# Reading a nanobody interface with a PepSY domain

The target was a PepSY domain-containing protein from Rhodobacterales, and the binder was a 125-residue nanobody (VHH). All structures and binding effects described here were predicted by computer, not measured.

Target sequence: MSRRDYERAQQAIQRGQARPLREVLTRVQASHPGTVIRVGFSSDGGSFRVLTVNNSGAVVSVRVDAASGRITGAQAC

Starting design: QVQLQESGGGLVQPGGSLRLSCAASGLTFSTYAMGWFRQAPGKEREFVAMITAGDGITDYADSVKGRFTISRDNGKNTVYLQMDSLKPEDTAVYYCAASSLNIGSSLLKLLADSWGQGTQVTVSS

Predicted starting complex, target first:
Amino acid sequence: MSRRDYERAQQAIQRGQARPLREVLTRVQASHPGTVIRVGFSSDGGSFRVLTVNNSGAVVSVRVDAASGRITGAQAC
Amino acid sequence: QVQLQESGGGLVQPGGSLRLSCAASGLTFSTYAMGWFRQAPGKEREFVAMITAGDGITDYADSVKGRFTISRDNGKNTVYLQMDSLKPEDTAVYYCAASSLNIGSSLLKLLADSWGQGTQVTVSS
């Protein structure tokens, strides 16, 4: 995650427009165990995209609704 | 709150060795990713090494590969950095970091739950 994207996400979190990043990542890792290697915050501030590497070495891209913190999809890469 | 305490720093000649320790309290240590960072005067804190929770996968900065070894002892809640073949450019304050999230090295600086106070390593020619 770039520093700029991190700062944008933190501002959205402070305004109550996104769930805290640690909460988001905790939920993702509970549903998709593995190592988080990348986090993106969409340009419109509506979603996070989390790339995780599972125990078999596959990369999974997980979409999270920023406001609710709910996982809205997951896709193998 | 998680508390981290580094030790083992000091003054050493080029080519020498040091072993840093980081003792952790207030956490379930075995579930934490652990890492080492360093900061030389006037520079940003930079990644040195990390070890994941669980499977113990290690990662290193290119500048220290082959010279530094990270390890952990979950029974003692301690992570170590064995530093061999030290160079003057390794001179820095070394910081321990911990994260409750299973994250890669690129995210640890941003997402660490706790940092230690630092231990000085000085490699003088």

Residues are numbered sequentially along each chain, with no antibody numbering scheme. Mutations always refer to the binder.

The starting design sat on the target mainly through CDR3. Along a target strand, binder Asn102 and Gly104 paired backbones with Val36, Ser106 hydrogen-bonded to the Ile37 backbone, and Leu107 rested on Val36, Ile37 and Val39. On a neighboring target helix, binder Leu101 touched Leu25, Leu111 touched Leu21, and Asp113 formed a salt bridge with Arg22. Near the target's N-terminus, binder Leu110 met Tyr6, while Arg3 formed a salt bridge with framework Glu44 and lay close to the like-charged binder Lys109.

The starting design served as the running best until a step improved on it.

## 1. Leu101Tyr

What Leu101Tyr did, basically, was sharply reduce predicted binding, and it was dropped. The leucine had rested against target Leu25, whereas the tyrosine variant could not be placed reliably. A rigid ring with a polar tip may have been too bulky for this spot on the helix.

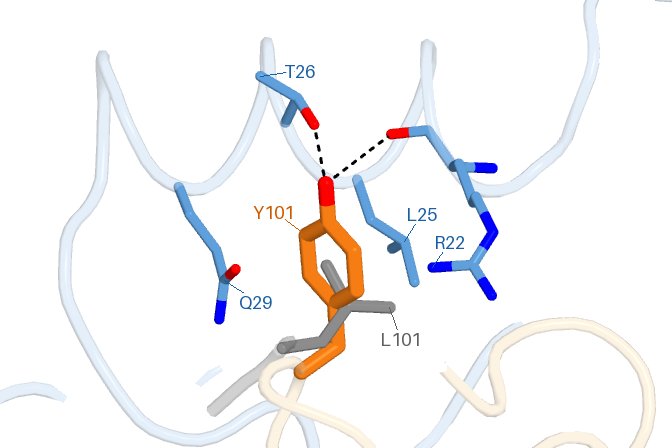
Leu101Tyr near target Arg22, Leu25, Thr26 and Gln29, with the old side chain gray, the new one orange and target residues blue. The close-ups each come from a single predicted structure, whose polar contacts are dashed; the text follows the consensus of the predictions, so the two can differ.

## 2. Ser106Lys + Leu110Ala

With Ser106Lys + Leu110Ala, computed affinity decreased relative to the running best, so neither mutation was kept. The serine had hydrogen-bonded to the backbone of target Ile37, and the leucine had covered target Tyr6. The variant's position was uncertain. Lysine is a poor substitute for a short hydroxyl side chain, and alanine offers little surface to a ring, so either could have been responsible.

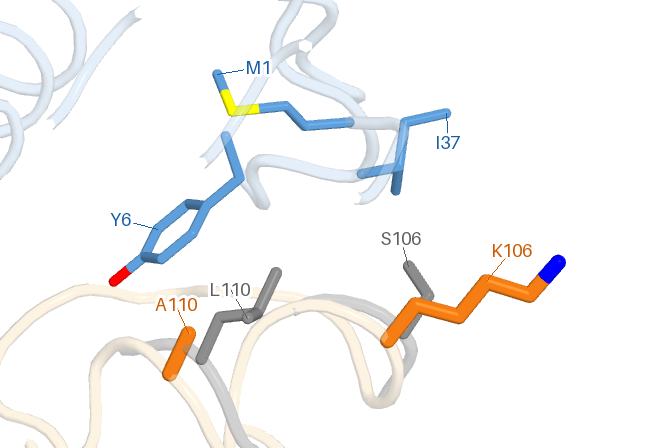
Ser106Lys + Leu110Ala with target Met1, Tyr6 and Ile37.

## 3. Asn102Leu + Leu107Trp

After Asn102Leu + Leu107Trp, the modelled interface was plausibly much less stable, and the pair was discarded. Besides its backbone bonds to target Gln29 and Val36, Asn102 had used its side chain to hydrogen-bond with Thr35 and the Gly34 backbone. Leucine cannot do that, and tryptophan may have crowded the target strand where Leu107 had lain. No dependable arrangement emerged to distinguish these explanations.

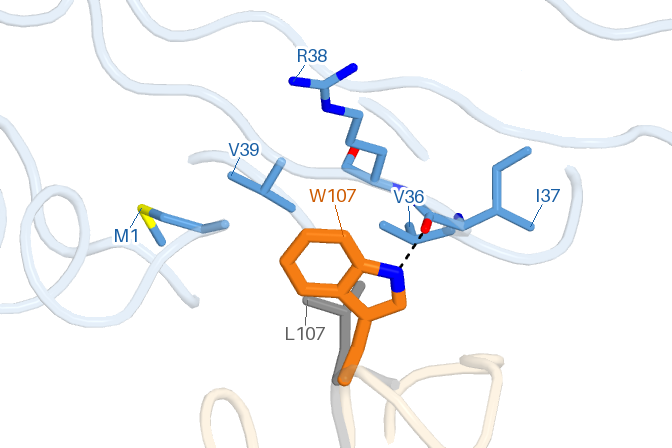
Leu107Trp beside target Met1, Val36, Ile37, Arg38 and Val39.

## 4. Asp55Val + Leu101Ile

Predicted engagement of the target intensified with Asp55Val + Leu101Ile, which became the running best. Ile101 kept the contact with target Leu25 and added Arg22. Position 55, in CDR2, had no consistent contact before or after.

The surrounding interface shifted too. Binder Thr52 settled on target Thr35, the Ser100 backbone bonded to Gln29, and Ile103 met Val36. Meanwhile, binder Ser106 lost its bond to target Ile37, and Leu107 left Val36 and Ile37. Isoleucine's branching may have reseated the loop, or removing a charge may have helped CDR2 approach; neither mutation was tested alone.

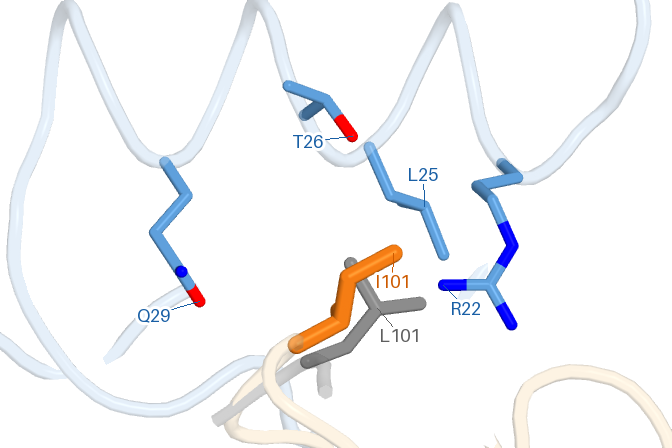
Leu101Ile beside target Arg22, Leu25, Thr26 and Gln29.

## 5. Asn102Leu + Ile103Lys

There was reason to expect that Asn102Leu + Ile103Lys made binding much weaker, and it was set aside. The variant found no well-defined seat on the target. It again lacked the asparagine's hydrogen bonds to target Gly34 and Thr35, and it put a charge where isoleucine had touched nonpolar Val36. Both changes were plausible liabilities.

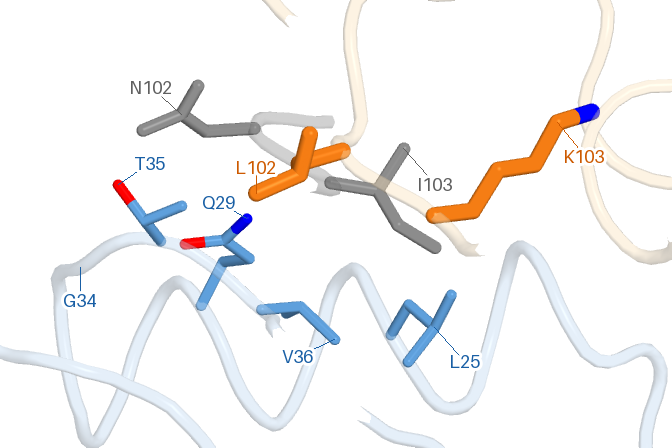
Asn102Leu + Ile103Lys with target Leu25, Gln29, Gly34, Thr35 and Val36.

## 6. Ile103Val

The Ile103Val binder was predicted to be on par with the running best, which kept its isoleucine. The shorter valine only grazed target Thr35 and Val36. Binder Thr52 lost target Thr35 and Leu111 lost its packing on Arg22, but Ser106 and Leu107 regained their original contacts along the strand. These exchanges may have roughly cancelled.

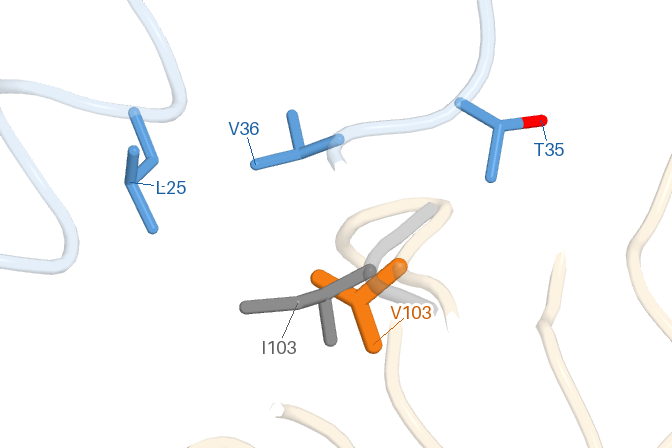
Ile103Val near target Leu25, Thr35 and Val36.

## 7. Ile57Thr + Asn102Thr

Ile57Thr + Asn102Thr greatly reduced predicted binding and was not retained. Binder Ile57 in CDR2 had leaned on target Thr35, the same residue that Asn102 hydrogen-bonded. Threonine offers less nonpolar surface than isoleucine and less reach than asparagine, so both contacts may have suffered, although the complex was too uncertain to show this.

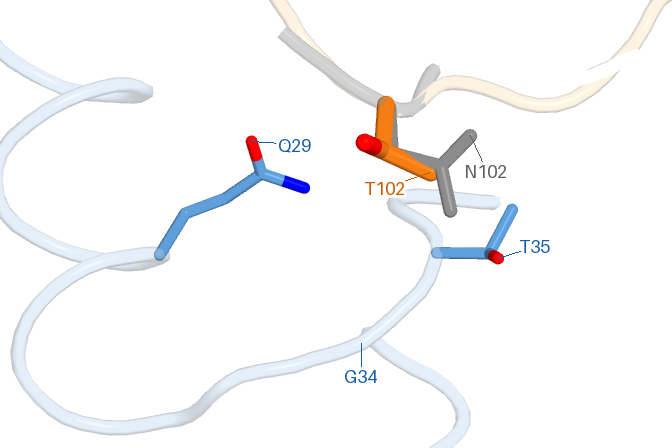
Asn102Thr beside target Gln29, Gly34 and Thr35.

## 8. Leu111Phe + Ala112Ile

With Leu111Phe + Ala112Ile, computed affinity increased, and this variant became the running best. Leu111 had been lying against target Arg22 and Leu25. Phenylalanine covered these and Leu21 as well, while preserving the backbone hydrogen bond to Arg22. Position 112 gave up its own backbone bond to that arginine and merely brushed it. A broad ring plausibly suited the patch formed by the leucines and the arginine's hydrocarbon stem, but this step did not separate the two mutations.

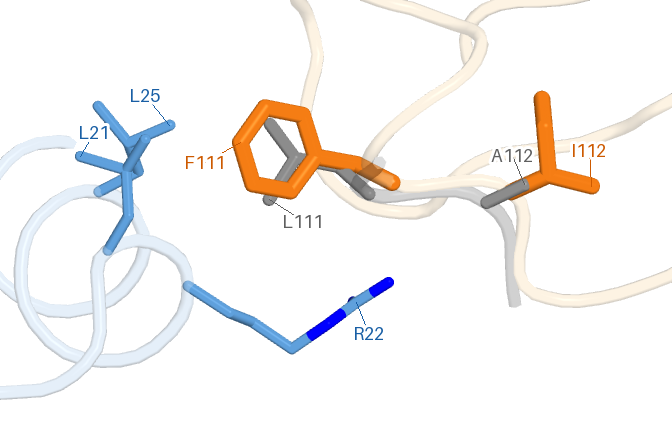
Leu111Phe + Ala112Ile against target Leu21, Arg22 and Leu25.

## 9. Leu107Tyr + Phe111Asp

The modelled interface after Leu107Tyr + Phe111Asp was plausibly far less stable, and both were rejected. Leu107 had been making only glancing contact with target Met1, while Phe111 had covered the helix patch. The variant had no trustworthy placement. Aspartate might seem a partner for target Arg22, but a charge beside Leu21 and Leu25 was probably costly. The larger tyrosine may also have contributed.

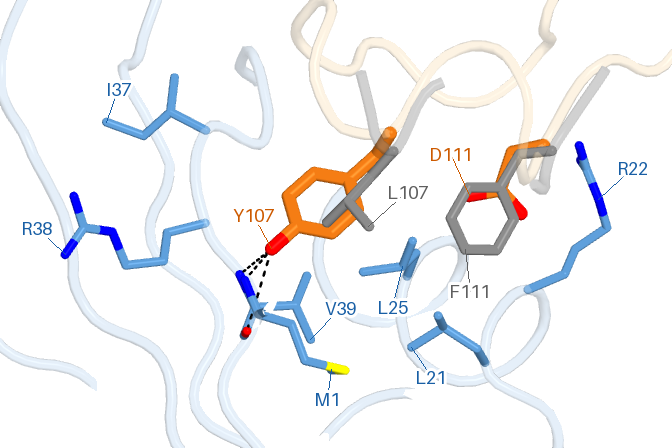
Leu107Tyr + Phe111Asp with target Met1, Leu21, Arg22, Leu25, Ile37, Arg38 and Val39.

## 10. Ile101Leu + Phe111Leu

Predicted engagement waned with Ile101Leu + Phe111Leu, so the running best stood. Both positions had returned to their starting residues. Leu101 still touched target Arg22 and Leu25 and even added Thr26, but Leu111 held only Arg22, losing Leu21 and Leu25. Poorer coverage of those leucines was a reasonable explanation, though a cost at 101 could not be excluded.

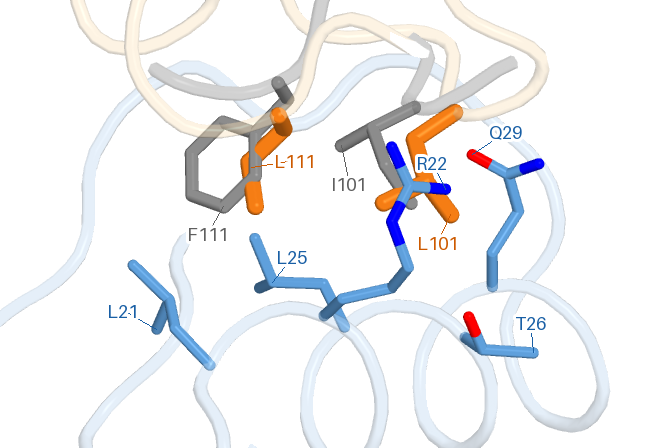
Ile101Leu + Phe111Leu near target Leu21, Arg22, Leu25, Thr26 and Gln29.

## 11. Ile103Val + Phe111Leu

Ile103Val + Phe111Leu was expected to make binding weaker and was not carried forward. This time Leu111 kept target Leu21 and Leu25 and the backbone bond to Arg22, but stopped packing against the arginine. Val103 made only faint contact with the target strand. Binder Thr52 and Ile57 left target Thr35, while Leu107 gained Val36 and Arg38.

Because Ile103Val had been neutral in an earlier background, suspicion fell on position 111. Here and in step 10, leucine covered only part of the patch that phenylalanine spanned.

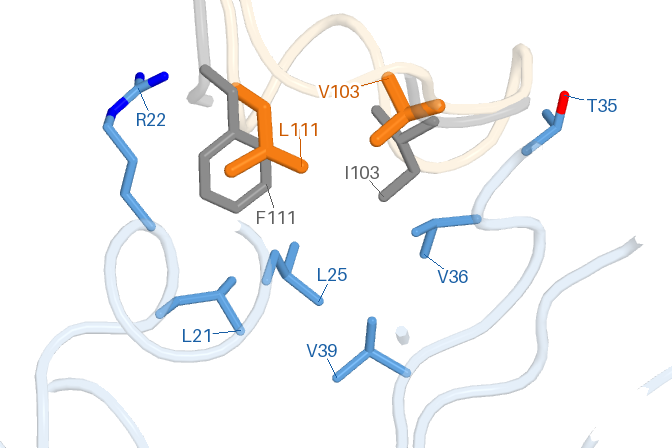
Ile103Val + Phe111Leu with target Leu21, Arg22, Leu25, Thr35, Val36 and Val39.

## 12. Ile101Gln + Gly104Ala

The Ile101Gln + Gly104Ala binder was predicted to be much looser than the running best and was abandoned. Its orientation on the target remained unresolved. Glutamine brought a polar amide to where isoleucine had packed against target Arg22 and Leu25. Alanine added a methyl group where glycine had paired with the target Val36 backbone, possibly crowding or straining the loop. The two effects could not be disentangled.

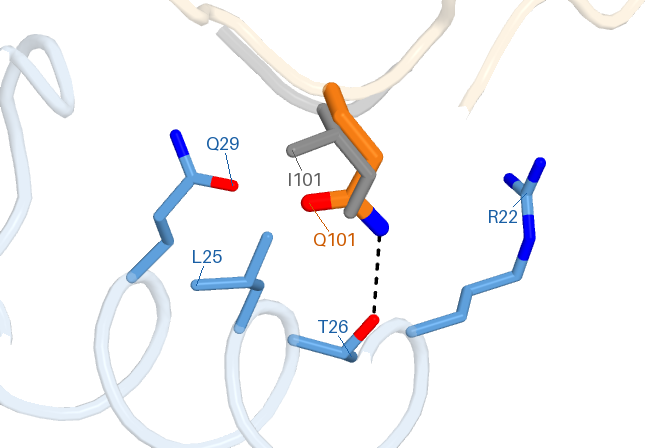
Ile101Gln beside target Arg22, Leu25, Thr26 and Gln29.

## 13. Ser100Asn + Asn102Gln

Ser100Asn + Asn102Gln cut predicted binding substantially, and the running best was unchanged. Position 100 lost its backbone bond to target Gln29 and only skimmed Arg22 and Gln29. Gln102 retained the backbone bonds to target Gln29 and Val36 and packed against Gln29, but the hydrogen bonds to Gly34 and Thr35 disappeared. Binder Ile57 also left target Thr35. An extra methylene probably carried the amide past its partners, although the change at 100 may have shared the blame.

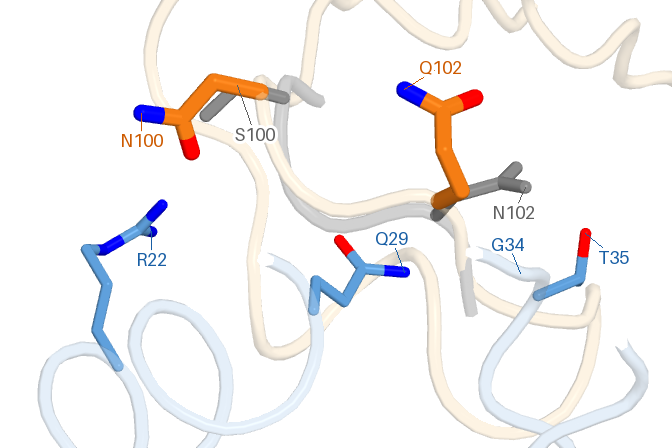
Ser100Asn + Asn102Gln with target Arg22, Gln29, Gly34 and Thr35.

## 14. Val55Tyr

With Val55Tyr, computed affinity fell below that of the running best, so valine stayed. The valine had lightly touched target Thr35. Tyrosine instead reached target Asn55, packing against it and hydrogen-bonding to its backbone, while binder Ile57 lost Thr35. New contacts did not amount to an improvement, perhaps because accommodating the ring disturbed how CDR2 sat.

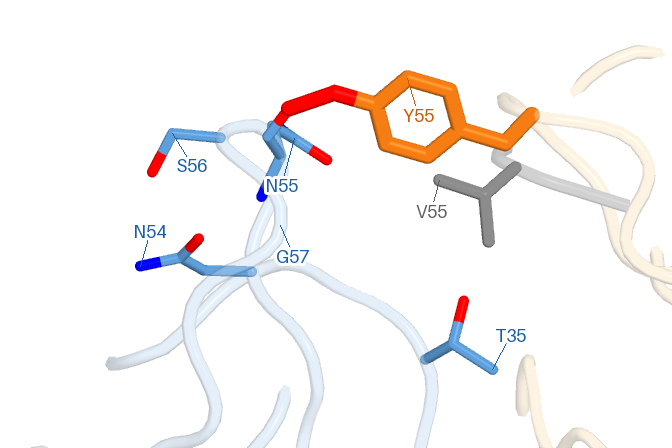
Val55Tyr near target Thr35, Asn54, Asn55, Ser56 and Gly57.

## 15. Asp113Asn

After Asp113Asn, the modelled interface was plausibly less stable, and aspartate was retained. The salt bridge to target Arg22 gave way to a marginal contact, and binder Ile57 again lost target Thr35. Asparagine has nearly the shape of aspartate without its charge, so this single mutation suggested that the charge itself mattered.

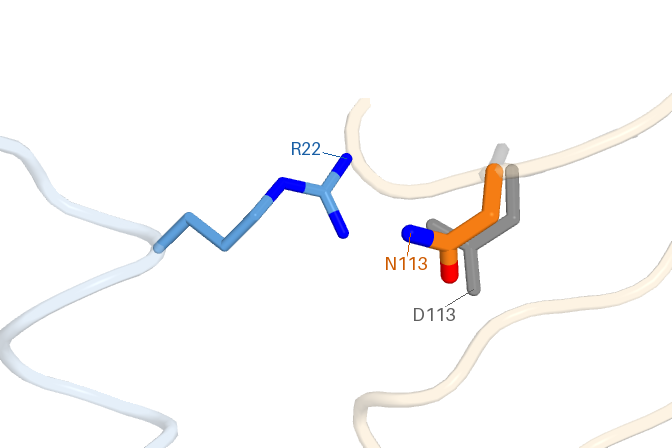
Asp113Asn beside target Arg22.

## 16. Leu108Phe

Predicted engagement of the target intensified with Leu108Phe, making it the running best. Neither leucine nor phenylalanine had a lasting contact with the target. Elsewhere, the binder Ala53 backbone gained a hydrogen bond to target Thr35, while Ile57 lost its contact there. The contacts did not clearly explain the gain; the ring may have helped support the CDR3 conformation.

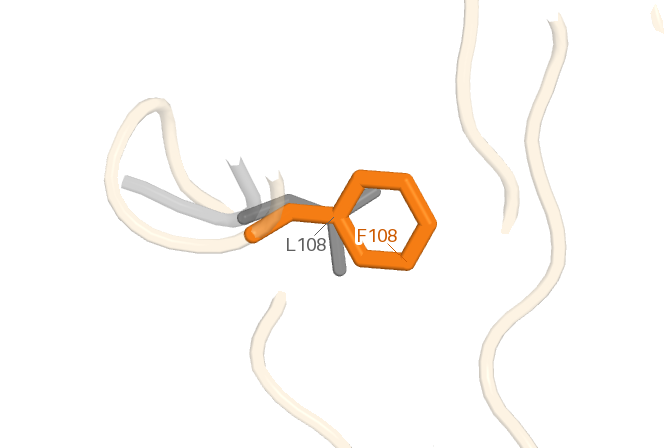
Leu108Phe, with no target residue close enough to be drawn.

## 17. Phe111Gln

There was reason to expect weaker binding from Phe111Gln, and phenylalanine was kept. Glutamine preserved the backbone bond to target Arg22 and the contact with Leu25. Its side chain also hydrogen-bonded to Arg22, as did binder Ser100. However, it no longer packed against target Leu21 or Arg22, and binder Ala53 lost its bond to target Thr35. Exposed hydrogen bonds compete with water, and these apparently did not repay the lost nonpolar coverage.

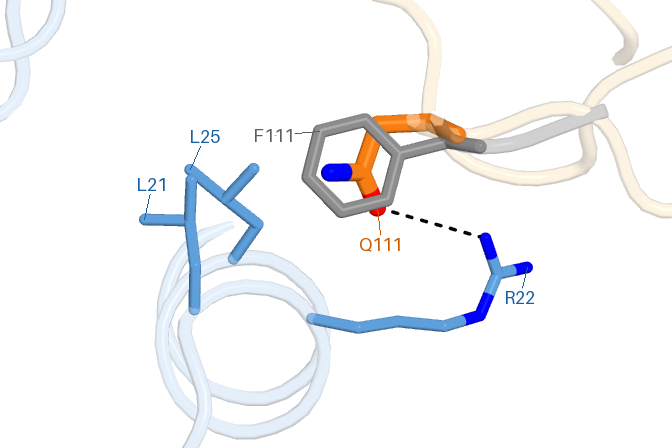
Phe111Gln against target Leu21, Arg22 and Leu25.

## 18. Leu107Asp

The Leu107Asp binder was predicted to be far looser than the running best and was discarded. By this stage, Leu107 lay against target Tyr6 and Val39. Aspartate left both for target Met1, touching it and hydrogen-bonding to its backbone. Binder Ala53 also lost its bond to target Thr35, and Phe111 its packing on Arg22. The charge was probably ill suited to this nonpolar site, and the disturbance seemed to spread.

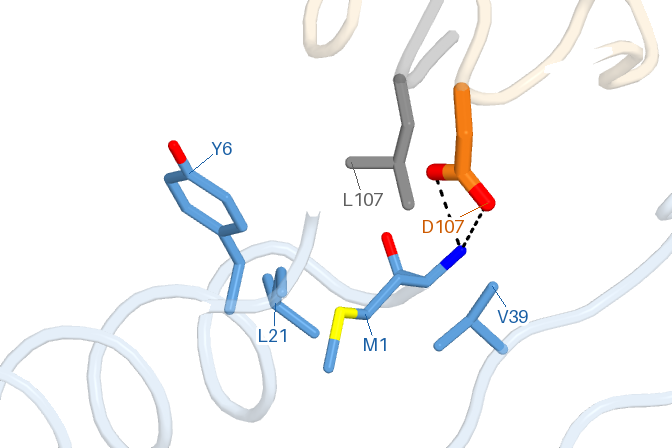
Leu107Asp with target Met1, Tyr6, Leu21 and Val39.

## 19. Asn102Tyr + Gly104Met

Asn102Tyr + Gly104Met severely reduced predicted binding, and neither mutation was adopted. Both original residues had paired with the backbone of target Val36, and the asparagine had also bonded to Gln29, Gly34 and Thr35. No convincing complex was obtained. Large side chains plausibly prevented the close approach that backbone pairing requires.

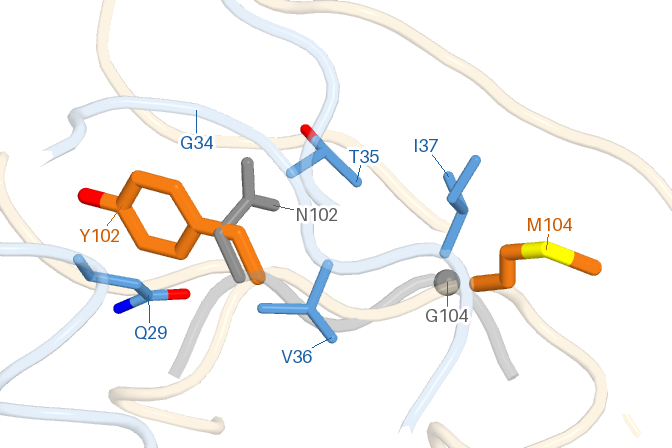
Asn102Tyr + Gly104Met near target Gln29, Gly34, Thr35, Val36 and Ile37.

## The resulting design

The overall best was the design from step 16, carrying Asp55Val + Leu101Ile + Leu108Phe + Leu111Phe + Ala112Ile. It was predicted to bind far better than the starting design, with a confidently modelled interface.

Final design: QVQLQESGGGLVQPGGSLRLSCAASGLTFSTYAMGWFRQAPGKEREFVAMITAGVGITDYADSVKGRFTISRDNGKNTVYLQMDSLKPEDTAVYYCAASSINIGSSLFKLFIDSWGQGTQVTVSS

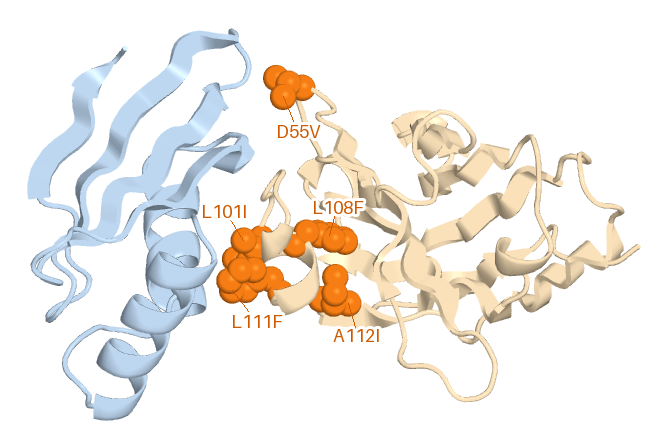
The whole final complex, with the target pale blue, the binder pale orange and side chains that differ from the start as orange spheres.

## What this target wanted from a binder

Along the target strand, the predictions favored a close, precise fit. Binder Asn102 and Gly104 paired with target Val36, and the asparagine's side chain reached Gly34 and Thr35. Every variant replacing either residue fared much worse, although each included a second mutation. Isoleucine and valine served about equally at binder position 103. In CDR2, Thr52, Ala53 and Val55 gathered around target Thr35, and valine was preferred to tyrosine at 55.

On the helix, the predictions favored nonpolar coverage bordered by polar contacts: binder Phe111 across target Leu21, Arg22 and Leu25, a branched aliphatic residue such as isoleucine at 101, a negative charge at 113 for Arg22, and a backbone bond from Ser100 to Gln29. They also favored keeping binder Leu107 against target Tyr6 and Val39, with Leu110 on Tyr6, and placing phenylalanine at 108 despite its lack of direct contact.

The changes to avoid, on this computed evidence, were a ring at 101, a charge at 107, a smaller or polar side chain at 111, neutralizing 113, and probably any added bulk at 102 or 104.